Client: My target is a DUF6894 family protein from Alphaproteobacteria, possibly a single domain of it: MALYFFDTNDGDIFMEDDVGTEYSDLALVKVDAATTLAEIARDAVSKSVRRELSVAVRDELGPVLLTRMMFETIVLRNA

The starting binder is this nanobody: QVQLQESGGGLVQAGGSLRLSCTVSGRISGYSAAGWFRQAAGKGREFVAAMSWSSGRTYHTDSVKGRFTISKDSAKNTMYLQMNSLKPEDTAVYYCAHSPLGLRFLRNGRGVNWGQGTQVTVSS

Modelled complex:
Amino acid sequence: MALYFFDTNDGDIFMEDDVGTEYSDLALVKVDAATTLAEIARDAVSKSVRRELSVAVRDELGPVLLTRMMFETIVLRNA
Amino acid sequence: QVQLQESGGGLVQAGGSLRLSCTVSGRISGYSAAGWFRQAAGKGREFVAAMSWSSGRTYHTDSVKGRFTISKDSAKNTMYLQMNSLKPEDTAVYYCAHSPLGLRFLRNGRGVNWGQGTQVTVSS
């Protein structure tokens, strides 16, 4: 088991994870980071036309992985 | 670190009502979640209810559905648990919980900041 910290950015608020979560396998960390990013996006998509979102994972030795996406809504119909 | 302060516990007769409050200090994102766990004497800490901070999506354990309602006041960064139709088996220490990683983490007690707890005692 190793302790990982999930720092999140929803394009408006950066949240440092100071609690941490234990995992036995890095593959599980990757899945949880990607799933968290998707949940952040679900919360964010109704609020903006463009956002950059990320989940950065670290352990005691430093950065481990970064997962990110950009969301953009472009209105194509002129009024 | 996010800090949590519970209040509102106490002694109440069966069938009665009680409202717990939890004030969350620190920065709170909309995708984070907050909720309540409880721990009866000699038992493990069990999930009671939770909500997503911005969406208001809620989840209650089956034993409290229809009796307990979770809500929030965003202006005060305060979450509430309204407990109605209380039963002796609801007697426990109630803990406020917050997860910056959202409802999925909170429901499973993972990545959770814990409050100090407030005693709720329901007499018959």
């Amino acid at each position: 088991m190793a302790l990982y910290f999930f720092d999140t950015n929803d394009g408006d608020i950066f949240m440092e994870d100071d609690v941490g979560t234990e995992y036995s396998d890095l593959a599980l960390v990757k899945v949880d980071a990607a799933t968290t990013l998707a949940e952040i996006a679900r919360d964010a998509v109704s609020k903006s036309v463009r956002r950059e979102l990320s989940v950065a994972v670290r352990d005691e030795l430093g950065p481990v992985l970064l997962t990110r996406m950009m969301f953009e809504t472009i209105v194509l119909r002129n009024a | 670190q996010v800090q949590l302060q519970e209040s509102g516990g106490g002694l109440v007769q069966a069938g009665g009502s009680l409202r717990l409050s939890c004030t969350v200090s620190g920065r709170i994102s909309g995708y984070s979640a907050a909720g309540w766990f409880r721990q009866a004497a000699g038992k493990g800490r069990e999930f009671v209810a939770a909500m997503s901070w911005s969406s208001g999506r809620t989840y209650h354990t089956d034993s409290v559905k229809g009796r307990f309602t979770i809500s929030k006041d965003s202006a005060k960064n305060t979450m509430y648990l309204q407990m109605n139709s209380l039963k002796p088996e609801d007697t426990a220490v109630y803990y406020c919980a917050h997860s910056p990683l959202g409802l999925r983490f909170l429901r499973n007690g993972r990545g959770v900041n814990w409050g100090q707890g407030t005693q709720v005692t329901v007499s018959s």

Where does it sit?

Consultant: The target's site spans a helical face (Asp32, Thr35, Thr36, Glu39, Ile40, Arg42, Asp43), strand residues (Phe6, Thr8, Thr21 to Tyr23) and a loop from Ile13 to Gly20. It mixes acidic side chains with hydrophobic patches, and the nanobody approaches mainly through its three CDR loops. Numbering runs sequentially along each chain, without an antibody scheme. All structures and binding effects here are computed, not measured.

Client: Each trial mutates the parent sequence, meaning the best design so far. What does S52R/R104Y do?

Consultant: It is predicted to bind worse. The binder's Ser52, in CDR2, has no steady contact, while Arg104, in CDR3, forms salt bridges with the target's Asp32 and Glu39, packs on Thr35 and hydrogen-bonds to Thr36. The variant cannot be placed reliably, so either the lost charge or the bulk at 52 could be responsible.

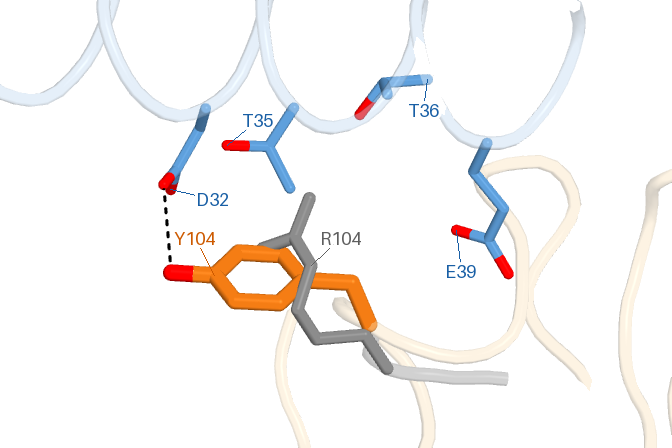
R104Y beside target Asp32, Thr35, Thr36 and Glu39, with the old side chain gray, the new one orange and target residues blue. The close-ups each come from a single predicted structure, whose polar contacts are dashed; the discussion ignores those that don't recur across predictions.

Client: What about R27L/G111P?

Consultant: This is expected to hurt. The binder's Arg27, in CDR1, only grazes target Ile13 to Met15, and Gly111, in CDR3, grazes Val19 to Thr21. No dependable pose emerges. Proline may restrict the loop's backbone, but these faint contacts explain little.

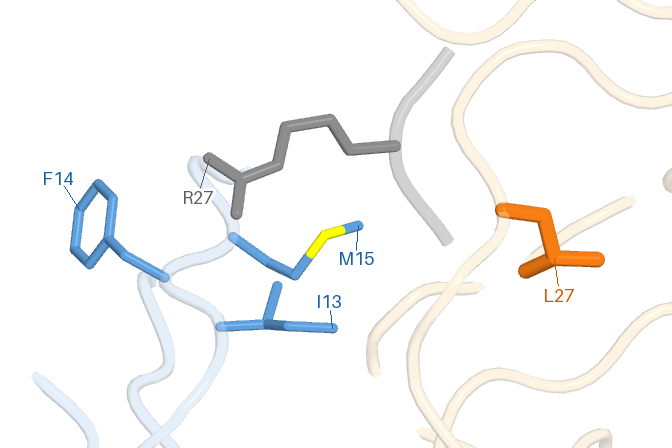
R27L near target Ile13, Phe14 and Met15, with the variant laid onto the earlier pose.

Client: And R27V/R110F?

Consultant: The predicted effect is negative, with an uncertain pose. The binder's Arg110, in CDR3, packs on target Thr21 in the parent sequence. Removing two positive charges may weaken attraction to this acidic surface.

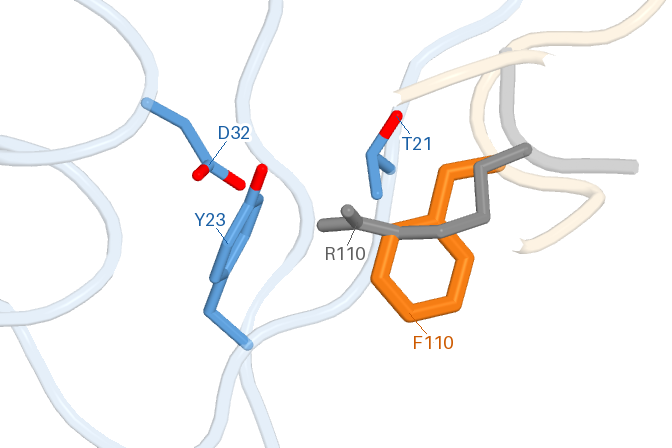
R110F with target Thr21, Tyr23 and Asp32.

Client: How does I28N/G30A fare in CDR1?

Consultant: It is predicted to bind worse. The binder's Ile28 just brushes target Ile13, and Gly30 brushes Asp43. The variant finds no clear placement; perhaps these residues matter for loop shape more than for contact.

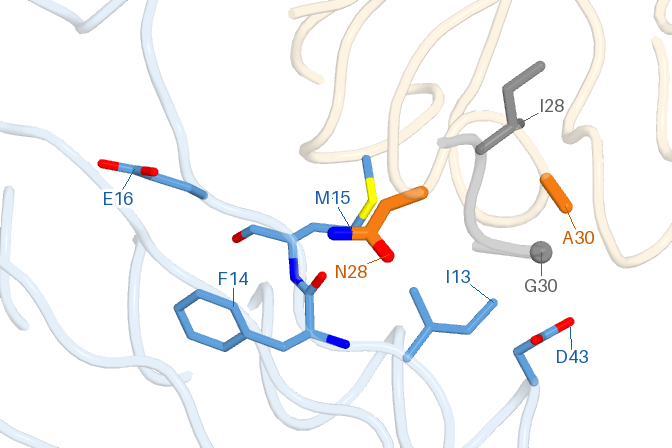
I28N/G30A near target Ile13 and Asp43, with the variant laid onto the earlier pose.

Client: What happens with Y31F/R104V?

Consultant: The pair is expected to hurt. The binder's Tyr31, in CDR1, hydrogen-bonds to target Thr8 and packs on it, Asp10, Ile40 and Asp43. Phenylalanine lacks the hydroxyl, and valine cannot make Arg104's salt bridges. Either loss could matter, and the new pose is unresolved.

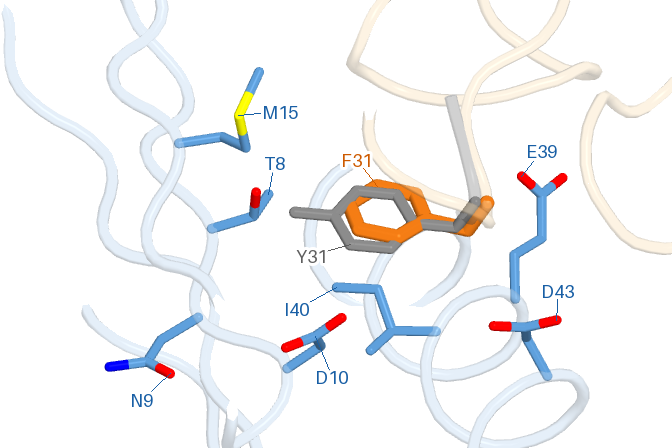
Y31F among target Thr8, Asp10, Ile40 and Asp43.

Client: And F105A/G111D in CDR3?

Consultant: The predicted effect is negative, and the docking is unreliable. The binder's Phe105 packs on target Thr21 and Asp32. Alanine removes that ring, while aspartate at 111 brings negative charge toward an already acidic target. Both are plausible costs.

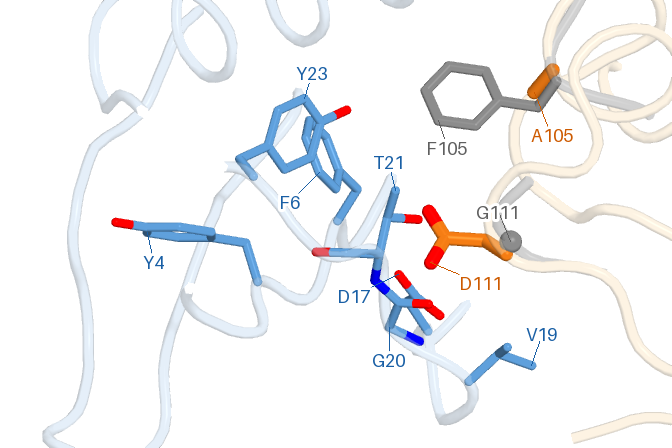
F105A/G111D near target Phe6, Val19, Gly20 and Thr21, with the variant laid onto the earlier pose.

Client: How about Y31M/F105H?

Consultant: Binding is predicted to be worse. Methionine cannot reproduce the binder's Tyr31 hydrogen bond to target Thr8, and histidine offers Thr21 and Asp32 a smaller, more polar ring. Without a trustworthy pose, their shares are unknown.

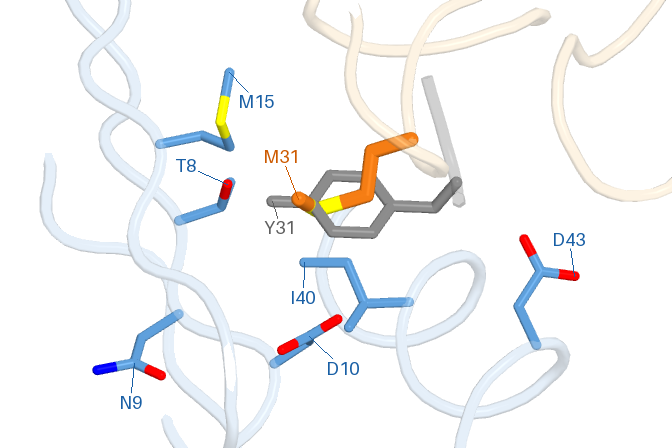
Y31M among target Thr8, Asp10, Ile40 and Asp43.

Client: What does G30Q/G111Q do?

Consultant: It is expected to hurt, leaving the placement uncertain. Both binder glycines lie at the fringe, by target Asp43 and Val19 to Thr21 respectively. Glutamine may crowd those spots or disfavor turns that glycine allows.

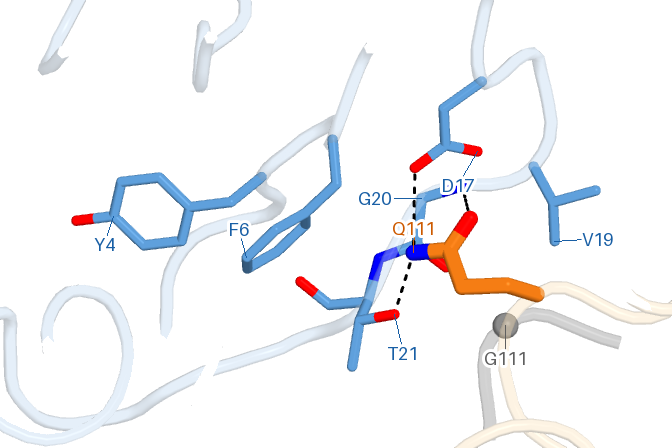
G111Q near target Val19, Gly20 and Thr21.

Client: And S29L/V112W?

Consultant: The predicted effect is negative. The binder's Ser29, in CDR1, packs on target Met15, and Val112, in CDR3, lightly touches Val19. Tryptophan may be too bulky there, but no firm pose shows which mutation is at fault.

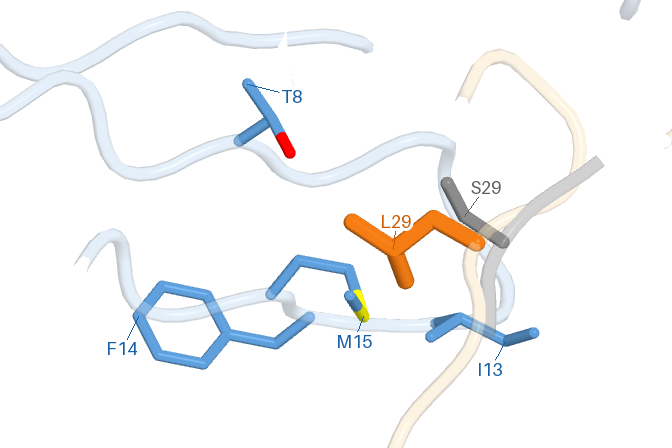
S29L near target Ile13 and Met15, with the variant laid onto the earlier pose.

Client: What about R104Y alone?

Consultant: Predicted binding is about unchanged, so the parent sequence stays. The binder's Tyr104 gives up the salt bridges but hydrogen-bonds to target Asp32, packs on Asp32, Thr35 and Glu39, and makes a backbone hydrogen bond with Glu39. The binder's Arg57 also gains a salt bridge to target Asp43. The exchange looks even, suggesting that the earlier S52R/R104Y loss involves S52R.

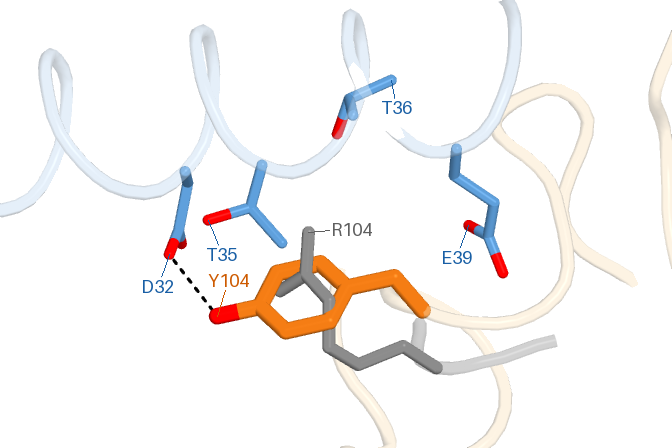
R104Y with target Asp32, Thr35, Thr36 and Glu39.

Client: How does S29I/L101T do?

Consultant: It is predicted to bind better and becomes the parent sequence. The binder's Ile29 packs on target Ile13, a hydrophobic match, where serine met Met15. Thr101, in CDR3, keeps leucine's contact with target Phe6. Elsewhere, the binder's Ser55 and Arg57 engage target Asp43, and its Pro100 meets Met15. The two mutations share the credit.

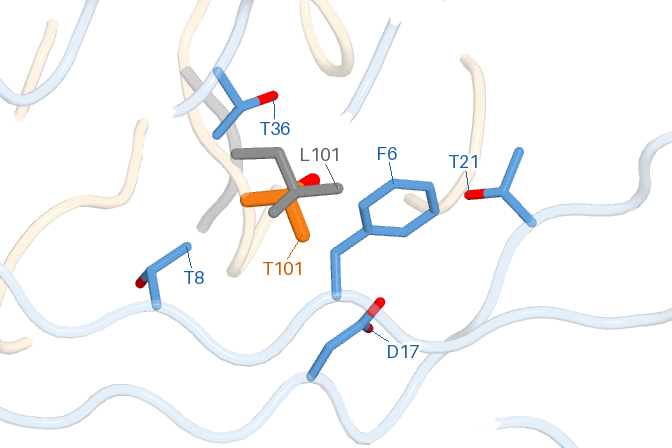
L101T near target Phe6, Thr8 and Asp17.

Client: What does F105P do to that parent sequence?

Consultant: It is expected to hurt badly. The binder's Phe105 now packs on target Phe6 as well as Thr21 and Asp32, and with proline no credible pose remains. This lone mutation suggests that the ring, the backbone shape or both are important.

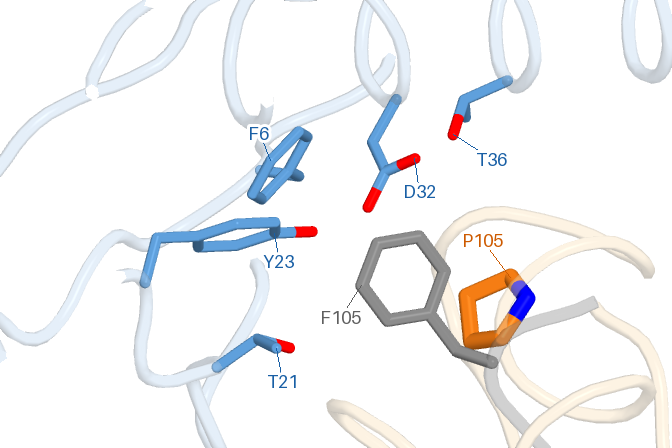
F105P with target Phe6, Thr21 and Asp32.

Client: And R104Y on this background?

Consultant: The predicted effect is strongly positive, and it is carried forward. Here the binder's Arg104 merely packs on target Thr35 and Glu39, with no salt bridges left to lose. Tyrosine hydrogen-bonds to Asp32, packs on it and Thr35, and makes the backbone bond with Glu39. The binder's Arg110 gains a hydrogen bond to target Tyr23, though its Tyr31 loses one to Glu39. A mutation's value apparently depends on what the old residue is still doing.

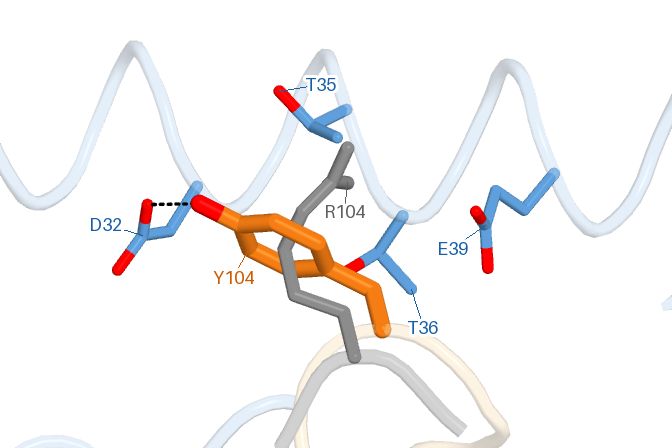
R104Y against target Asp32, Thr35, Thr36 and Glu39.

Client: What about S55A in CDR2?

Consultant: It is expected to make little difference and is not kept. The binder's Ala55 still packs on target Asp43 but loses serine's hydrogen bond. That bond may be worth little, or new packing by the binder's Pro100 and Thr101 may offset it.

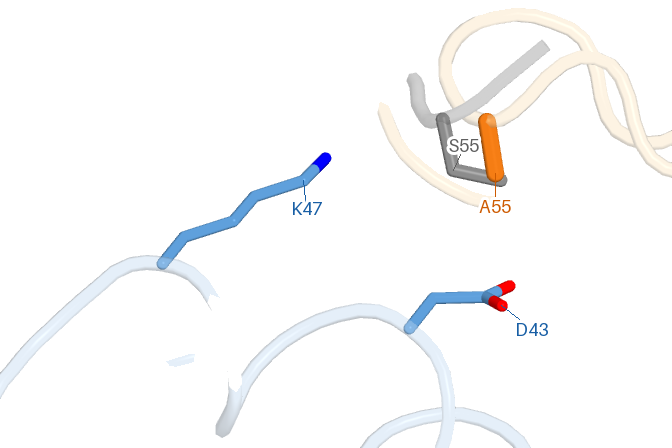
S55A near target Asp43 and Lys47.

Client: And R57S/F105G?

Consultant: It is predicted to bind far worse, with no reliable placement. The binder's Arg57, in CDR2, lies against the like-charged target Arg42 but forms a salt bridge with Asp43. Serine removes repulsion and bridge alike, while glycine strips the ring from position 105. The damage fits the F105P result, though R57S may contribute.

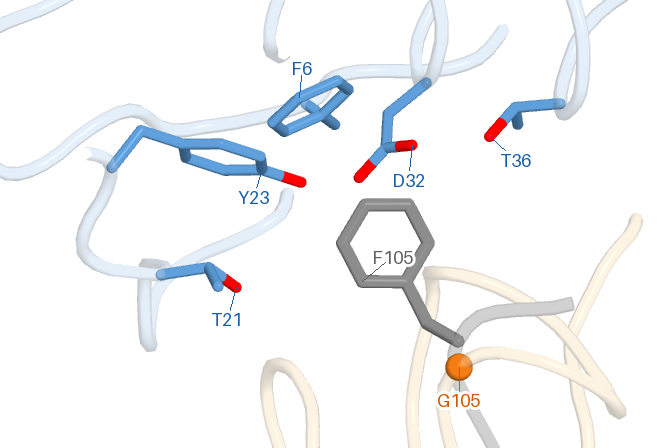
F105G with target Phe6, Thr21 and Asp32.

Client: What does Y31N/L103P do?

Consultant: It is expected to help, giving a new parent sequence. By now the binder's Tyr31 packs only on target Ile40; the smaller asparagine keeps that contact and adds packing and a hydrogen bond with Thr8. In CDR3, Pro103 packs on target Glu39, which leucine scarcely reached, and may steady the loop. Neither mutation is isolated.

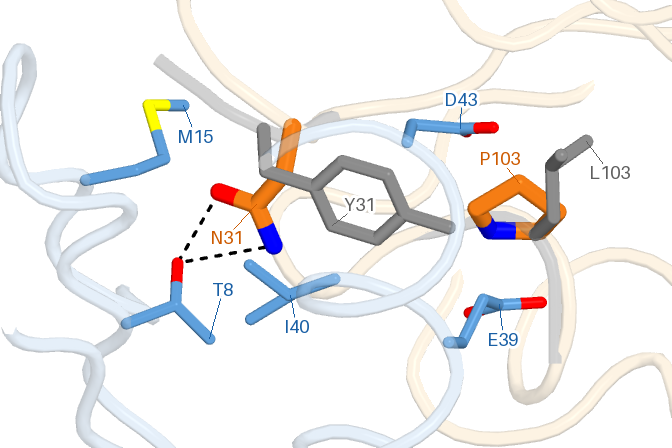
Y31N/L103P with target Thr8, Glu39 and Ile40.

Client: How about I29Y?

Consultant: The predicted effect is roughly neutral, so isoleucine stays. The binder's Tyr29 packs on the same target Ile13 and Met15, while its Asn31 loses packing on Thr8. The larger ring seems tolerated without adding anything.

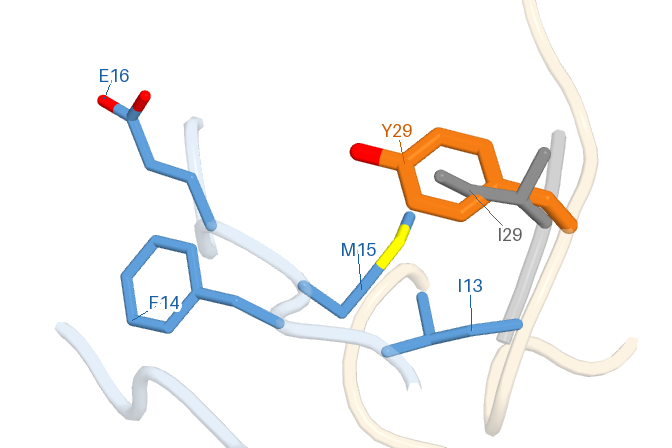
I29Y beside target Ile13 and Met15.

Client: And P100R in CDR3?

Consultant: It is predicted to bind much worse. The binder's Pro100 packs on target Asp17 and Val19, whereas arginine holds no steady contact. The pose shifts, and the binder's framework Gln1 loses its hold on target Asp18 and Val19. Proline probably supplies a fit and rigidity that positive charge cannot replace.

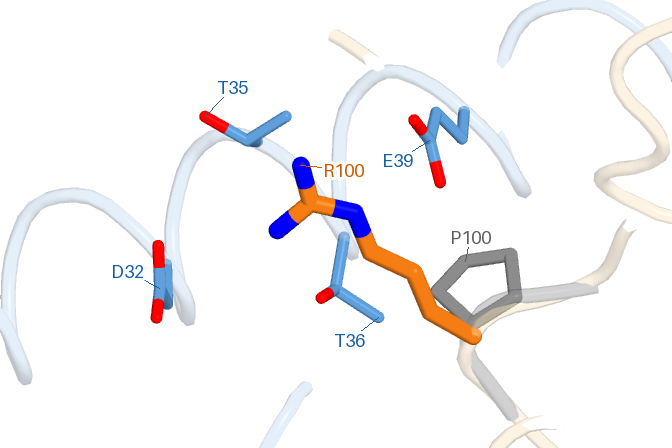
P100R with target Asp32, Thr35, Thr36 and Glu39, with the old binder laid onto the new pose.

Client: Which design comes out best overall?

Consultant: The one carrying S29I/Y31N/L101T/L103P/R104Y, predicted to bind far better than the start, with a confidently modelled interface: QVQLQESGGGLVQAGGSLRLSCTVSGRIIGNSAAGWFRQAAGKGREFVAAMSWSSGRTYHTDSVKGRFTISKDSAKNTMYLQMNSLKPEDTAVYYCAHSPTGPYFLRNGRGVNWGQGTQVTVSS

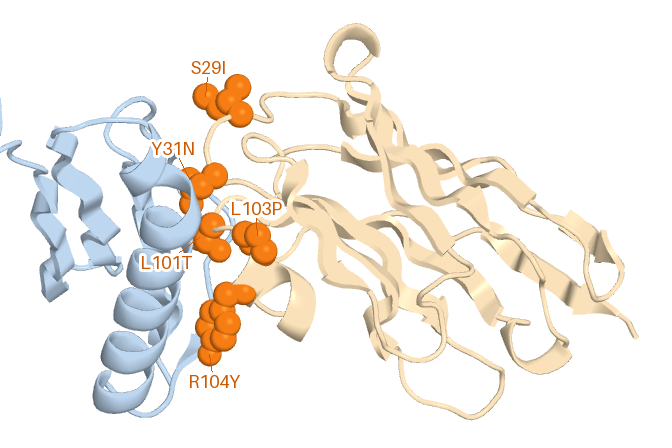
The final complex, with the target pale blue, the binder pale orange and side chains that differ from the start as orange spheres.

Client: So what does this target want from a binder?

Consultant: The predictions favor a CDR3 that combines packing with polar bonds. That means the binder's Phe105 against target Phe6, Thr21 and Asp32, its Tyr104 hydrogen-bonding to Asp32, and its Pro100 on Asp17 and Val19. Compact Thr101 and Pro103 fit alongside, though each arrives with a partner mutation.

In CDR1, they favor a hydrophobic side chain at 29 for target Ile13 and Met15, and a hydrogen-bonding one at 31 for Thr8. The binder's Arg57 and Arg110 pair with target Asp43 and Asp32 respectively, and its Gln1 holds the loop at Asp18. Position 55 accepts serine or alanine.

They argue against replacing the binder's Phe105 or putting arginine at 100, even with so many acidic residues nearby. Changes to its Arg27, Gly30 and Gly111 also look risky, although that evidence comes only from paired mutations with uncertain poses.